Substitutions in a nanobody against 3-methyl-2-oxobutanoate hydroxymethyltransferase

Target, 3-methyl-2-oxobutanoate hydroxymethyltransferase from Mycobacteriaceae: MRVIALDGGARAIIERLSSQPWGCARFLSVAEPRRNAEEQDWVSLLDTDGAVSSLAEELAAADVVVMVATTGGDAAAASIIGAASTVRAIMTAGVVVREGAAASQTVAVLRPLARVLVVSGHEEDVSDLLSALRA

Starting nanobody, numbered sequentially along the chain: QVQLQESGGGLVQPGGSLRLSCIASGRTFSISEMGWFRQVPGKERTFVSGIDVRGGYTYYVNSVKGRFTISRDRAKNTVYLQMNSLKPEDTAVYYCAARLRGSRGSYWGQGTQVTVSS

Predicted complex (target, then binder):
């Protein structure tokens, strides 16, 4: 299982969860895009130690991808991760910890992609989903 | 280093087709993904299509799915984007991109202009 945080709020959540003994979960975050005039790049992934990994390498070892977002998420990153997972027949799930309407673009991207999508205001829904997926 | 060179852009009418090419050279053995992005002037560059070099998986942004096909010639280190049923909304500079294993950054071509107009 790969758990991918789409924003800083989600990164904080997965960093707290990663301190627990999970059987087969790897926790990753989308690296913040460097600001420049050329803008979007390929999705770069960081592990909890800040080490760089590629999306293709992580998906080659994944059976399930869980995307986590809070106030906004990175809807463009979610779209790329979702498309790359779907073509590999990797089951996708999402948890959007909503703090208002700002997450709606990410929800719109995830809804047609994710087999399970939880939209809630509680961090515990992330750990509950991971447990239900047997992380 | 990796160097990427695009070709095949041009002017085409709506409903027409173009085939873009991207030749990779240099230390190509580390490439994990190749793909295409596009940029309309004044807007951010956006993802179009990607190919997993090892697994051969191809994937697309929804707006081009069914119209565009990415493919790879392994022997020539070349990636193609076949663009069919072109629309004015597809008008952009198209950039080839390559992602290296373990690298934080990507390599980019110079871009090739695609213009779809009546």
């Amino acid at each position: 299982m790969r758990v991918i945080a789409l924003d800083g709020g989600a990164r904080a959540i997965i960093e707290r969860l990663s301190s627990q003994p999970w059987g087969c979960a790897r926790f990753l975050s989308v690296a913040e895009p460097r600001r420049n005039a050329e803008e979007q790049d390929w999705v770069s992934l960081l592990d909890t130690d800040g080490a760089v990994s590629s999306l293709a390498e992580e998906l080659a070892a994944a059976d399930v991808v869980v995307m986590v977002a809070t106030t906004g998420g990175d809807a463009a990153a979610a779209s790329i991760i979702g498309a790359a997972s779907t073509v590999r027949a990797i089951m996708t799930a999402g948890v959007v910890v909503r703090e208002g309407a700002a997450a709606s673009q990410t929800v719109a991207v995830l809804r047609p992609l994710a087999r399970v999508l939880v939209v809630s205001g509680h961090e515990e829904d992330v750990s509950d989903l991971l447990s239900a997926l047997r992380a | 280093q990796v160097q990427l060179q695009e070709s095949g852009g041009g002017l085409v009418q709506p409903g027409g087709s173009l085939r873009l090419s991207c030749i990779a050279s240099g230390r190509t053995f580390s490439i994990s993904e190749m793909g295409w992005f596009r940029q309309v002037p004044g807007k951010e560059r956006t993802f179009v299509s990607g190919i997993d070099v090892r697994g051969g998986y191809t994937y697309y942004v929804n707006s081009v799915k069914g119209r565009f096909t990415i493919s790879r010639d392994r022997a020539k280190n070349t990636v193609y984007l076949q663009m069919n049923s072109l629309k004015p909304e597809d008008t952009a500079v198209y950039y080839c991109a390559a992602r290296l294993r373990g690298s934080r950054g990507s390599y980019w071509g110079q871009g090739t202009q695609v213009t779809v107009s009546s």

All structures and effects here come from comparing computer predictions, and none has been measured.

1. The first mutant is E33Y+Y57L. In the starting design, which is our baseline, E33 in CDR1 rests against target W42 and A56, and Y57 in CDR2 lies on target V87 and R88. The pair is computed to be strongly unfavorable, with no reliable binding pose. Leucine may cover the V87/R88 surface less well than a flat ring, but the two substitutions can't be separated here.

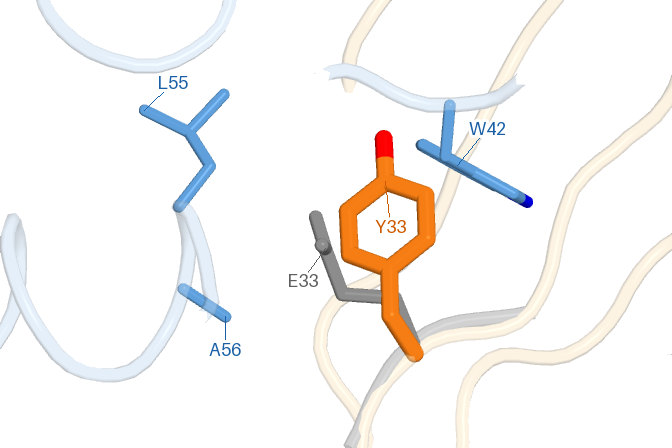
E33Y laid onto the baseline pose near target W42, L55 and A56, with the old side chain gray, the new one orange and target residues blue. The close-ups each come from a single predicted structure, whose polar contacts are dashed; only those that persist from model to model count as bonds in the text.

2. S103V+S106F changes two CDR3 serines. S103 only grazes target V52, while S106 hydrogen-bonds to target D41. This mutant is also computed to be very unfavorable, and the model cannot place it with confidence. Phenylalanine has no hydroxyl to offer the D41 carboxylate, which is a plausible cause, though the valine could contribute.

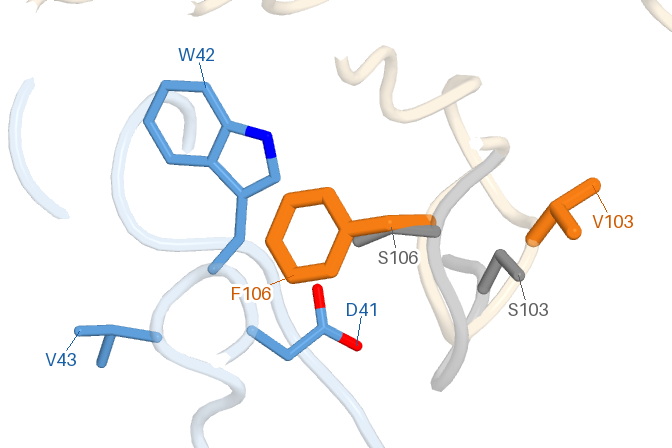
S106F and S103V laid onto the baseline pose, with target D41, W42 and V43.

3. R101Q+S106P replaces the CDR3 arginine lying against target E57, along with the serine bonded to target D41. The computed effect is heavily unfavorable, leaving no dependable complex. Glutamine removes a positive charge beside an acid, and proline both removes the hydroxyl and constrains the backbone. Either could be enough.

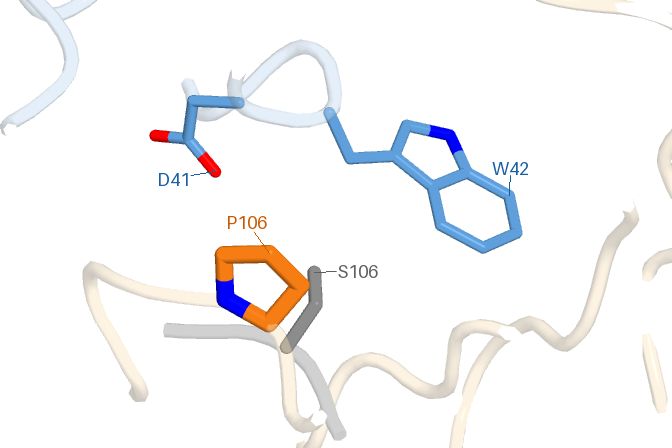
S106P with target D41 and W42.

4. In Y57F+G105D, the tyrosine on target V87 and R88 loses its hydroxyl, and a CDR3 glycine with no steady target contact becomes an acid. The result is computed to be about neutral, so the baseline stays. F57 keeps both contacts, and D105 forms a salt bridge with target R34. Binder F37 and R45 gain contacts with target Q40, and binder R104 with target L46. The additions bring no net gain, perhaps because an exposed salt bridge barely repays the water it displaces.

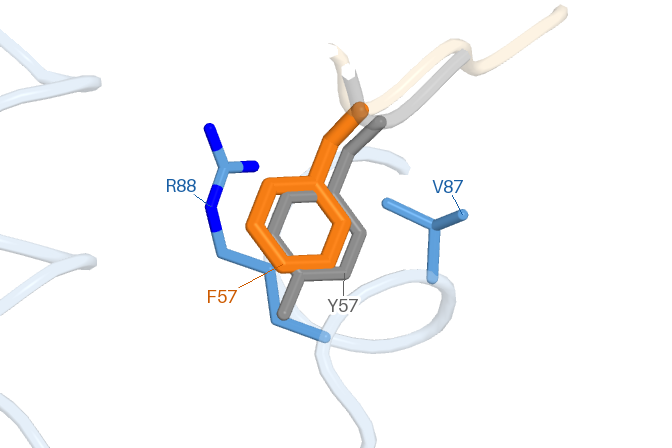
Y57F with target V87 and R88.

5. R99K is a single substitution in CDR3, where the arginine packs against target W42 and S44 and hydrogen-bonds to S44. It is computed to be favorable and becomes the baseline. K99 keeps all those interactions, and binder R104 now reaches target L46. Lysine may fit more easily, supplying the same charge and a donor with a smaller head group. The nearly unchanged contacts don't settle the reason.

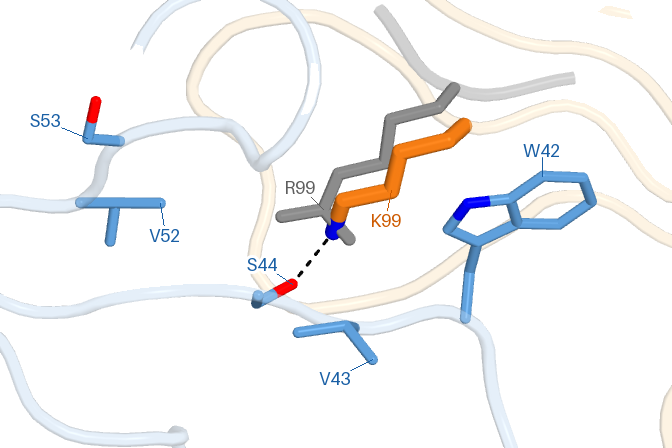
R99K with target W42, V43, S44, V52 and S53.

6. E33F+G105R puts a ring in place of the glutamate on target W42 and A56, and an arginine in place of the uninvolved glycine. The combination is computed to be severely unfavorable, and no trustworthy pose emerges. Since D105 could pair with target R34, an arginine there might be repelled by it. The share due to F33 is unknown.

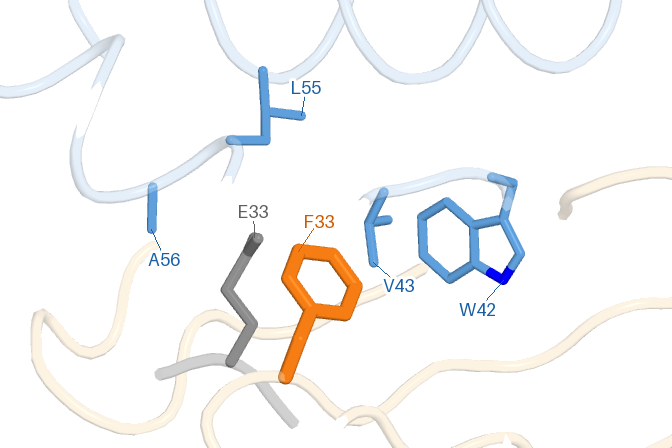
E33F with target W42, V43, L55 and A56.

7. Next is E33L+T58E. E33 contacts target W42 and A56, and T58 in CDR2 just brushes target V87. Essentially no change is computed, and neither substitution is kept. L33 holds W42 but loses A56, E58 stays marginal, and binder A97 gains a backbone hydrogen bond to W42. Position 33 apparently doesn't need its negative charge, which makes sense beside nonpolar partners.

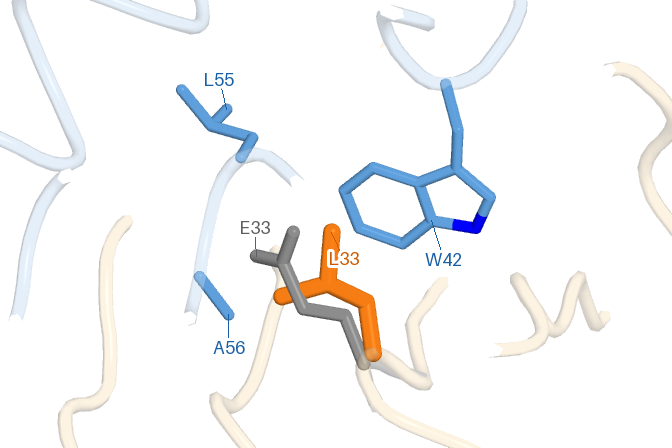
E33L with target W42, L55 and A56.

8. E33Y+S106I tries tyrosine again at the contact with target W42 and A56, now with isoleucine replacing the serine bonded to target D41. This is computed to be sharply unfavorable, with no credible docking. Isoleucine would put a branched hydrocarbon against a carboxylate. All three mutants lacking S106 have now lost the pose, so I suspect that position, although each carries a second substitution.

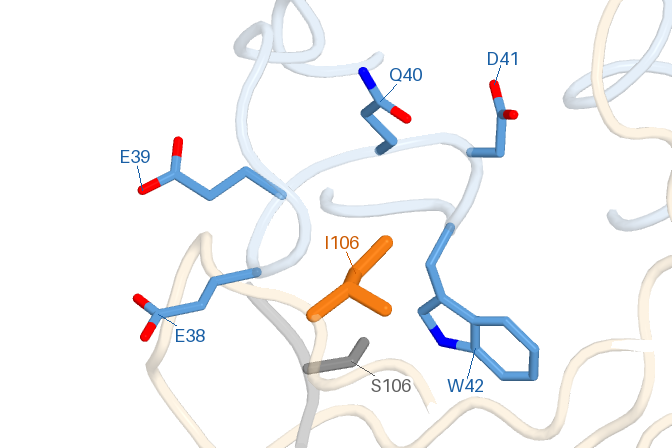
S106I with target E38, E39, Q40, D41 and W42.

9. Y57Q+S106G exchanges the ring on target V87 and R88 for an amide and deletes the side chain that bonds to target D41. Again the computed outcome is highly unfavorable and the pose is uncertain. Glycine adds no bulk, so if position 106 is responsible, the missing hydroxyl or a looser loop is a better explanation than crowding. Glutamine may also be a poor cover for V87.

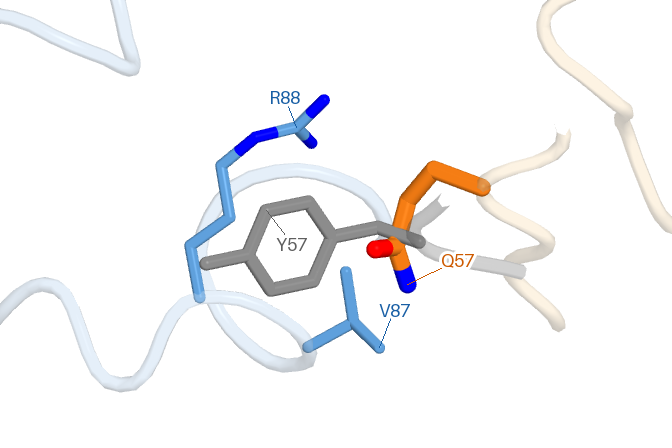
Y57Q with target V87 and R88.

10. E33K+G50L alters two neighbors of target W42. E33 packs against it and target A56, while G50 in CDR2 makes only faint contact. The mutant is computed to be very unfavorable, with no convincing complex. A leucine at 50 might fill space that the tryptophan needs, but the charge reversal at 33 is an equally untested suspect.

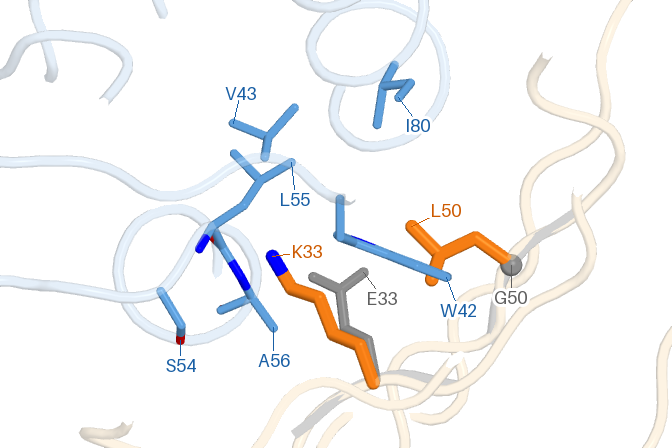
E33K and G50L laid onto the baseline pose, with target W42, V43, S54, L55, A56 and I80.

11. Y57F+T58A trims two adjacent residues, the tyrosine on target V87 and R88 and the threonine at the edge of V87. This pair is computed to be favorable, and both join R99K in the baseline. F57 keeps its partners, A58 remains peripheral, and binder Q39 gains a hydrogen bond to target E39. The ring seems sufficient without its hydroxyl. Y57F also appeared in the neutral mutant 4, on an earlier baseline, so neither substitution can be credited alone.

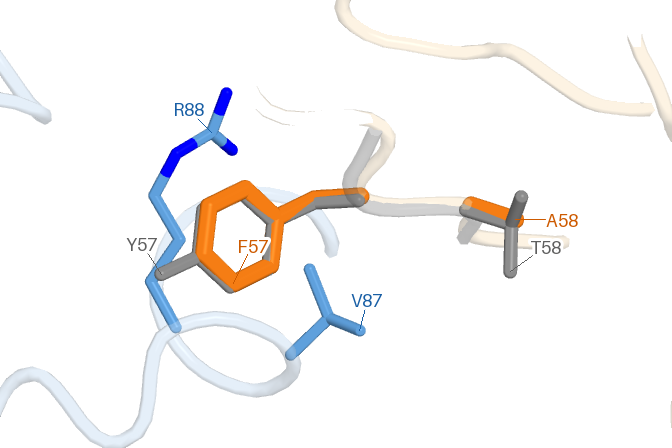
Y57F and T58A with target V87 and R88.

12. E33Y+Y59F changes the glutamate on target W42 and A56, plus the CDR2 tyrosine spanning target W42, A83, A84 and V87. The computed effect is favorable, giving a new baseline with both substitutions. Y33 keeps the old partners and adds target L55, F59 keeps its whole patch, and the backbone hydrogen bond from binder A97 to W42 appears. Both changes plausibly suit this nonpolar surface, though their contributions aren't separated. Y33 is evidently acceptable here, so its losses in mutants 1 and 8 probably reflect the accompanying substitutions or the earlier baselines.

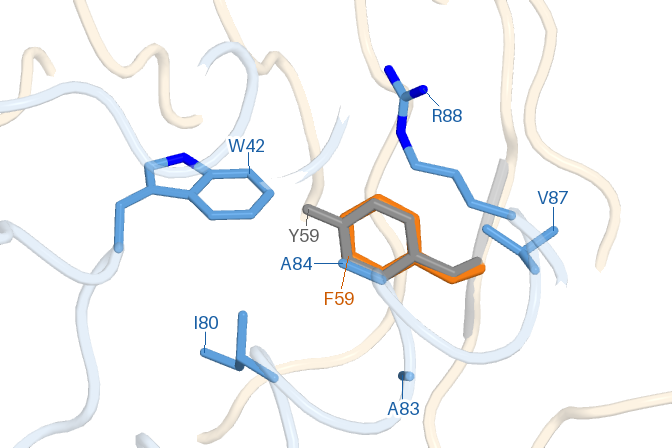
Y59F with target W42, I80, A83, A84, V87 and R88.

13. F57L+R101F replaces the ring on target V87 and R88, and the arginine that in this baseline packs and forms a salt bridge with target E57. It is computed to be strongly unfavorable, and the model finds no firm placement. Phenylalanine cannot replace the ion pair, and leucine lacks a flat face to lay against R88. Both positions have now featured in repeated losses, though neither has been changed alone.

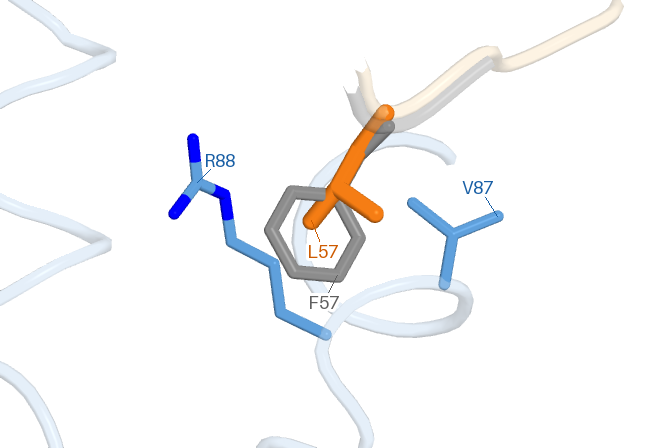
F57L with target V87 and R88.

14. G35A adds one methyl group to a CDR1 glycine that is only just in contact with target W42. On its own, this is computed to be severely unfavorable, leaving no reliable pose. The likely reading is that glycine leaves room for the tryptophan, and that with the current neighbors even a methyl crowds it. A residue with little contact can still matter for the space it leaves.

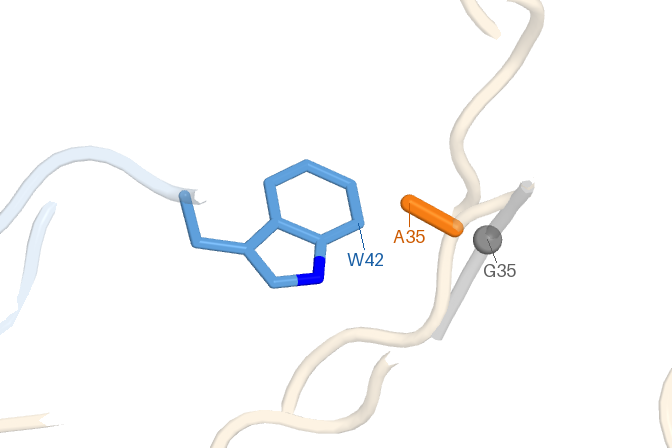
G35A laid onto the baseline pose beside target W42.

15. S106R changes only the serine that hydrogen-bonds to target D41. The computed result is heavily unfavorable, with no confident docking. Arginine beside aspartate looks attractive on paper, but it is probably too long to make the same close bond. This isolates position 106 and fits the losses with phenylalanine, proline, isoleucine and glycine: the site seems to need a side chain that is both small and polar.

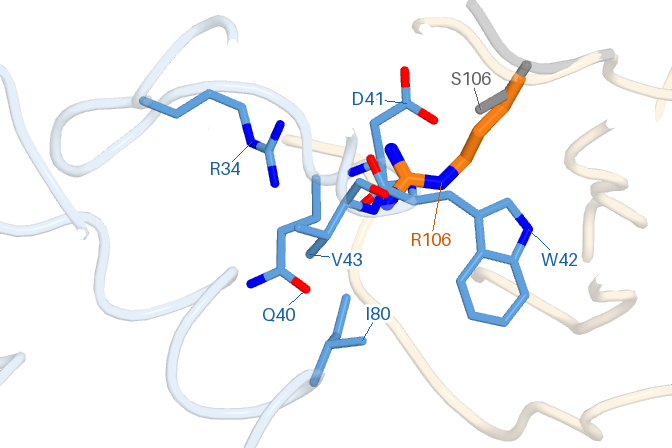
S106R laid onto the baseline pose, with target R34, Q40, D41, W42, V43 and I80.

16. Y33T+G35A shrinks the tyrosine on target W42, L55 and A56 while enlarging the glycine beside W42. It is computed to be unfavorable, though less so than G35A alone, and the baseline stands. A pose survives in which T33 and A35 both pack on W42, but T33 loses L55 and A56. Binder F37 loses target Q40 and D41, and binder E44 loses target A37. Binder K99 gains a salt bridge to D41, and binder R104 bonds to the backbone of target E32 but nears the like charge of target R34. The smaller residue at 33 may let W42 accommodate the methyl, at the cost of packing elsewhere.

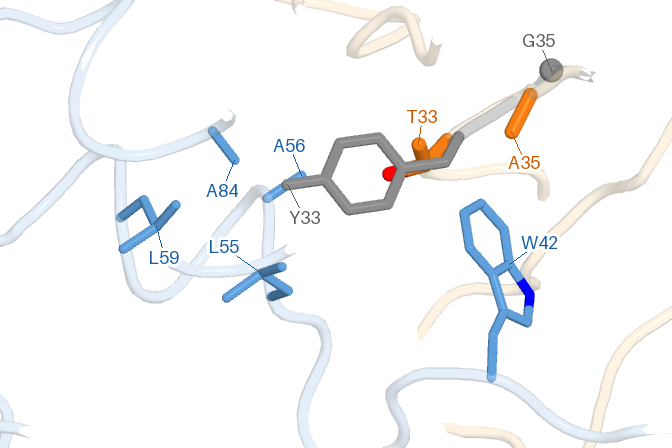
Y33T and G35A with target W42, L55, A56, L59 and A84.

The best design is mutant 12, carrying E33Y+Y57F+T58A+Y59F+R99K. It is computed to be far more favorable than the start, with a confidently predicted interface.

Final nanobody: QVQLQESGGGLVQPGGSLRLSCIASGRTFSISYMGWFRQVPGKERTFVSGIDVRGGFAFYVNSVKGRFTISRDRAKNTVYLQMNSLKPEDTAVYYCAAKLRGSRGSYWGQGTQVTVSS

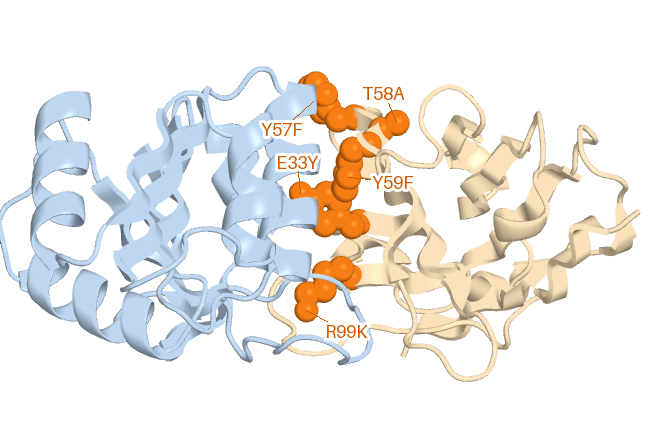
The final complex, with the target pale blue, the binder pale orange and the side chains that differ from the start as orange spheres.

The predictions favor a binder built around target W42. Aromatic side chains at binder 33, 37, 47 and 59 surround it, together with K99 and a backbone bond from A97. Glycine at 35, and possibly at 50, leaves it room. On the neighboring helices, Y33 covers target L55 and A56, F47 meets I80, and F57 and F59 cover the patch from A83 to R88 without needing hydroxyls.

Around that core, the predictions favor well-placed polar groups: S106 for target D41, lysine over arginine at 99 for target S44, R101 for target E57, and D52 for target R88. Binder R104 lies on target L46 and V52, while framework residues Q39 and E44 through F47 hold the target loop from A37 to Q40.

The clearest things to avoid are enlarging G35 and replacing S106. Losing the ring at 57, losing the charge at 101 and putting arginine at 105 also look risky, though those were only tested in pairs. Simply adding contacts is not enough, since the mutant with an extra salt bridge to target R34 shows no predicted gain.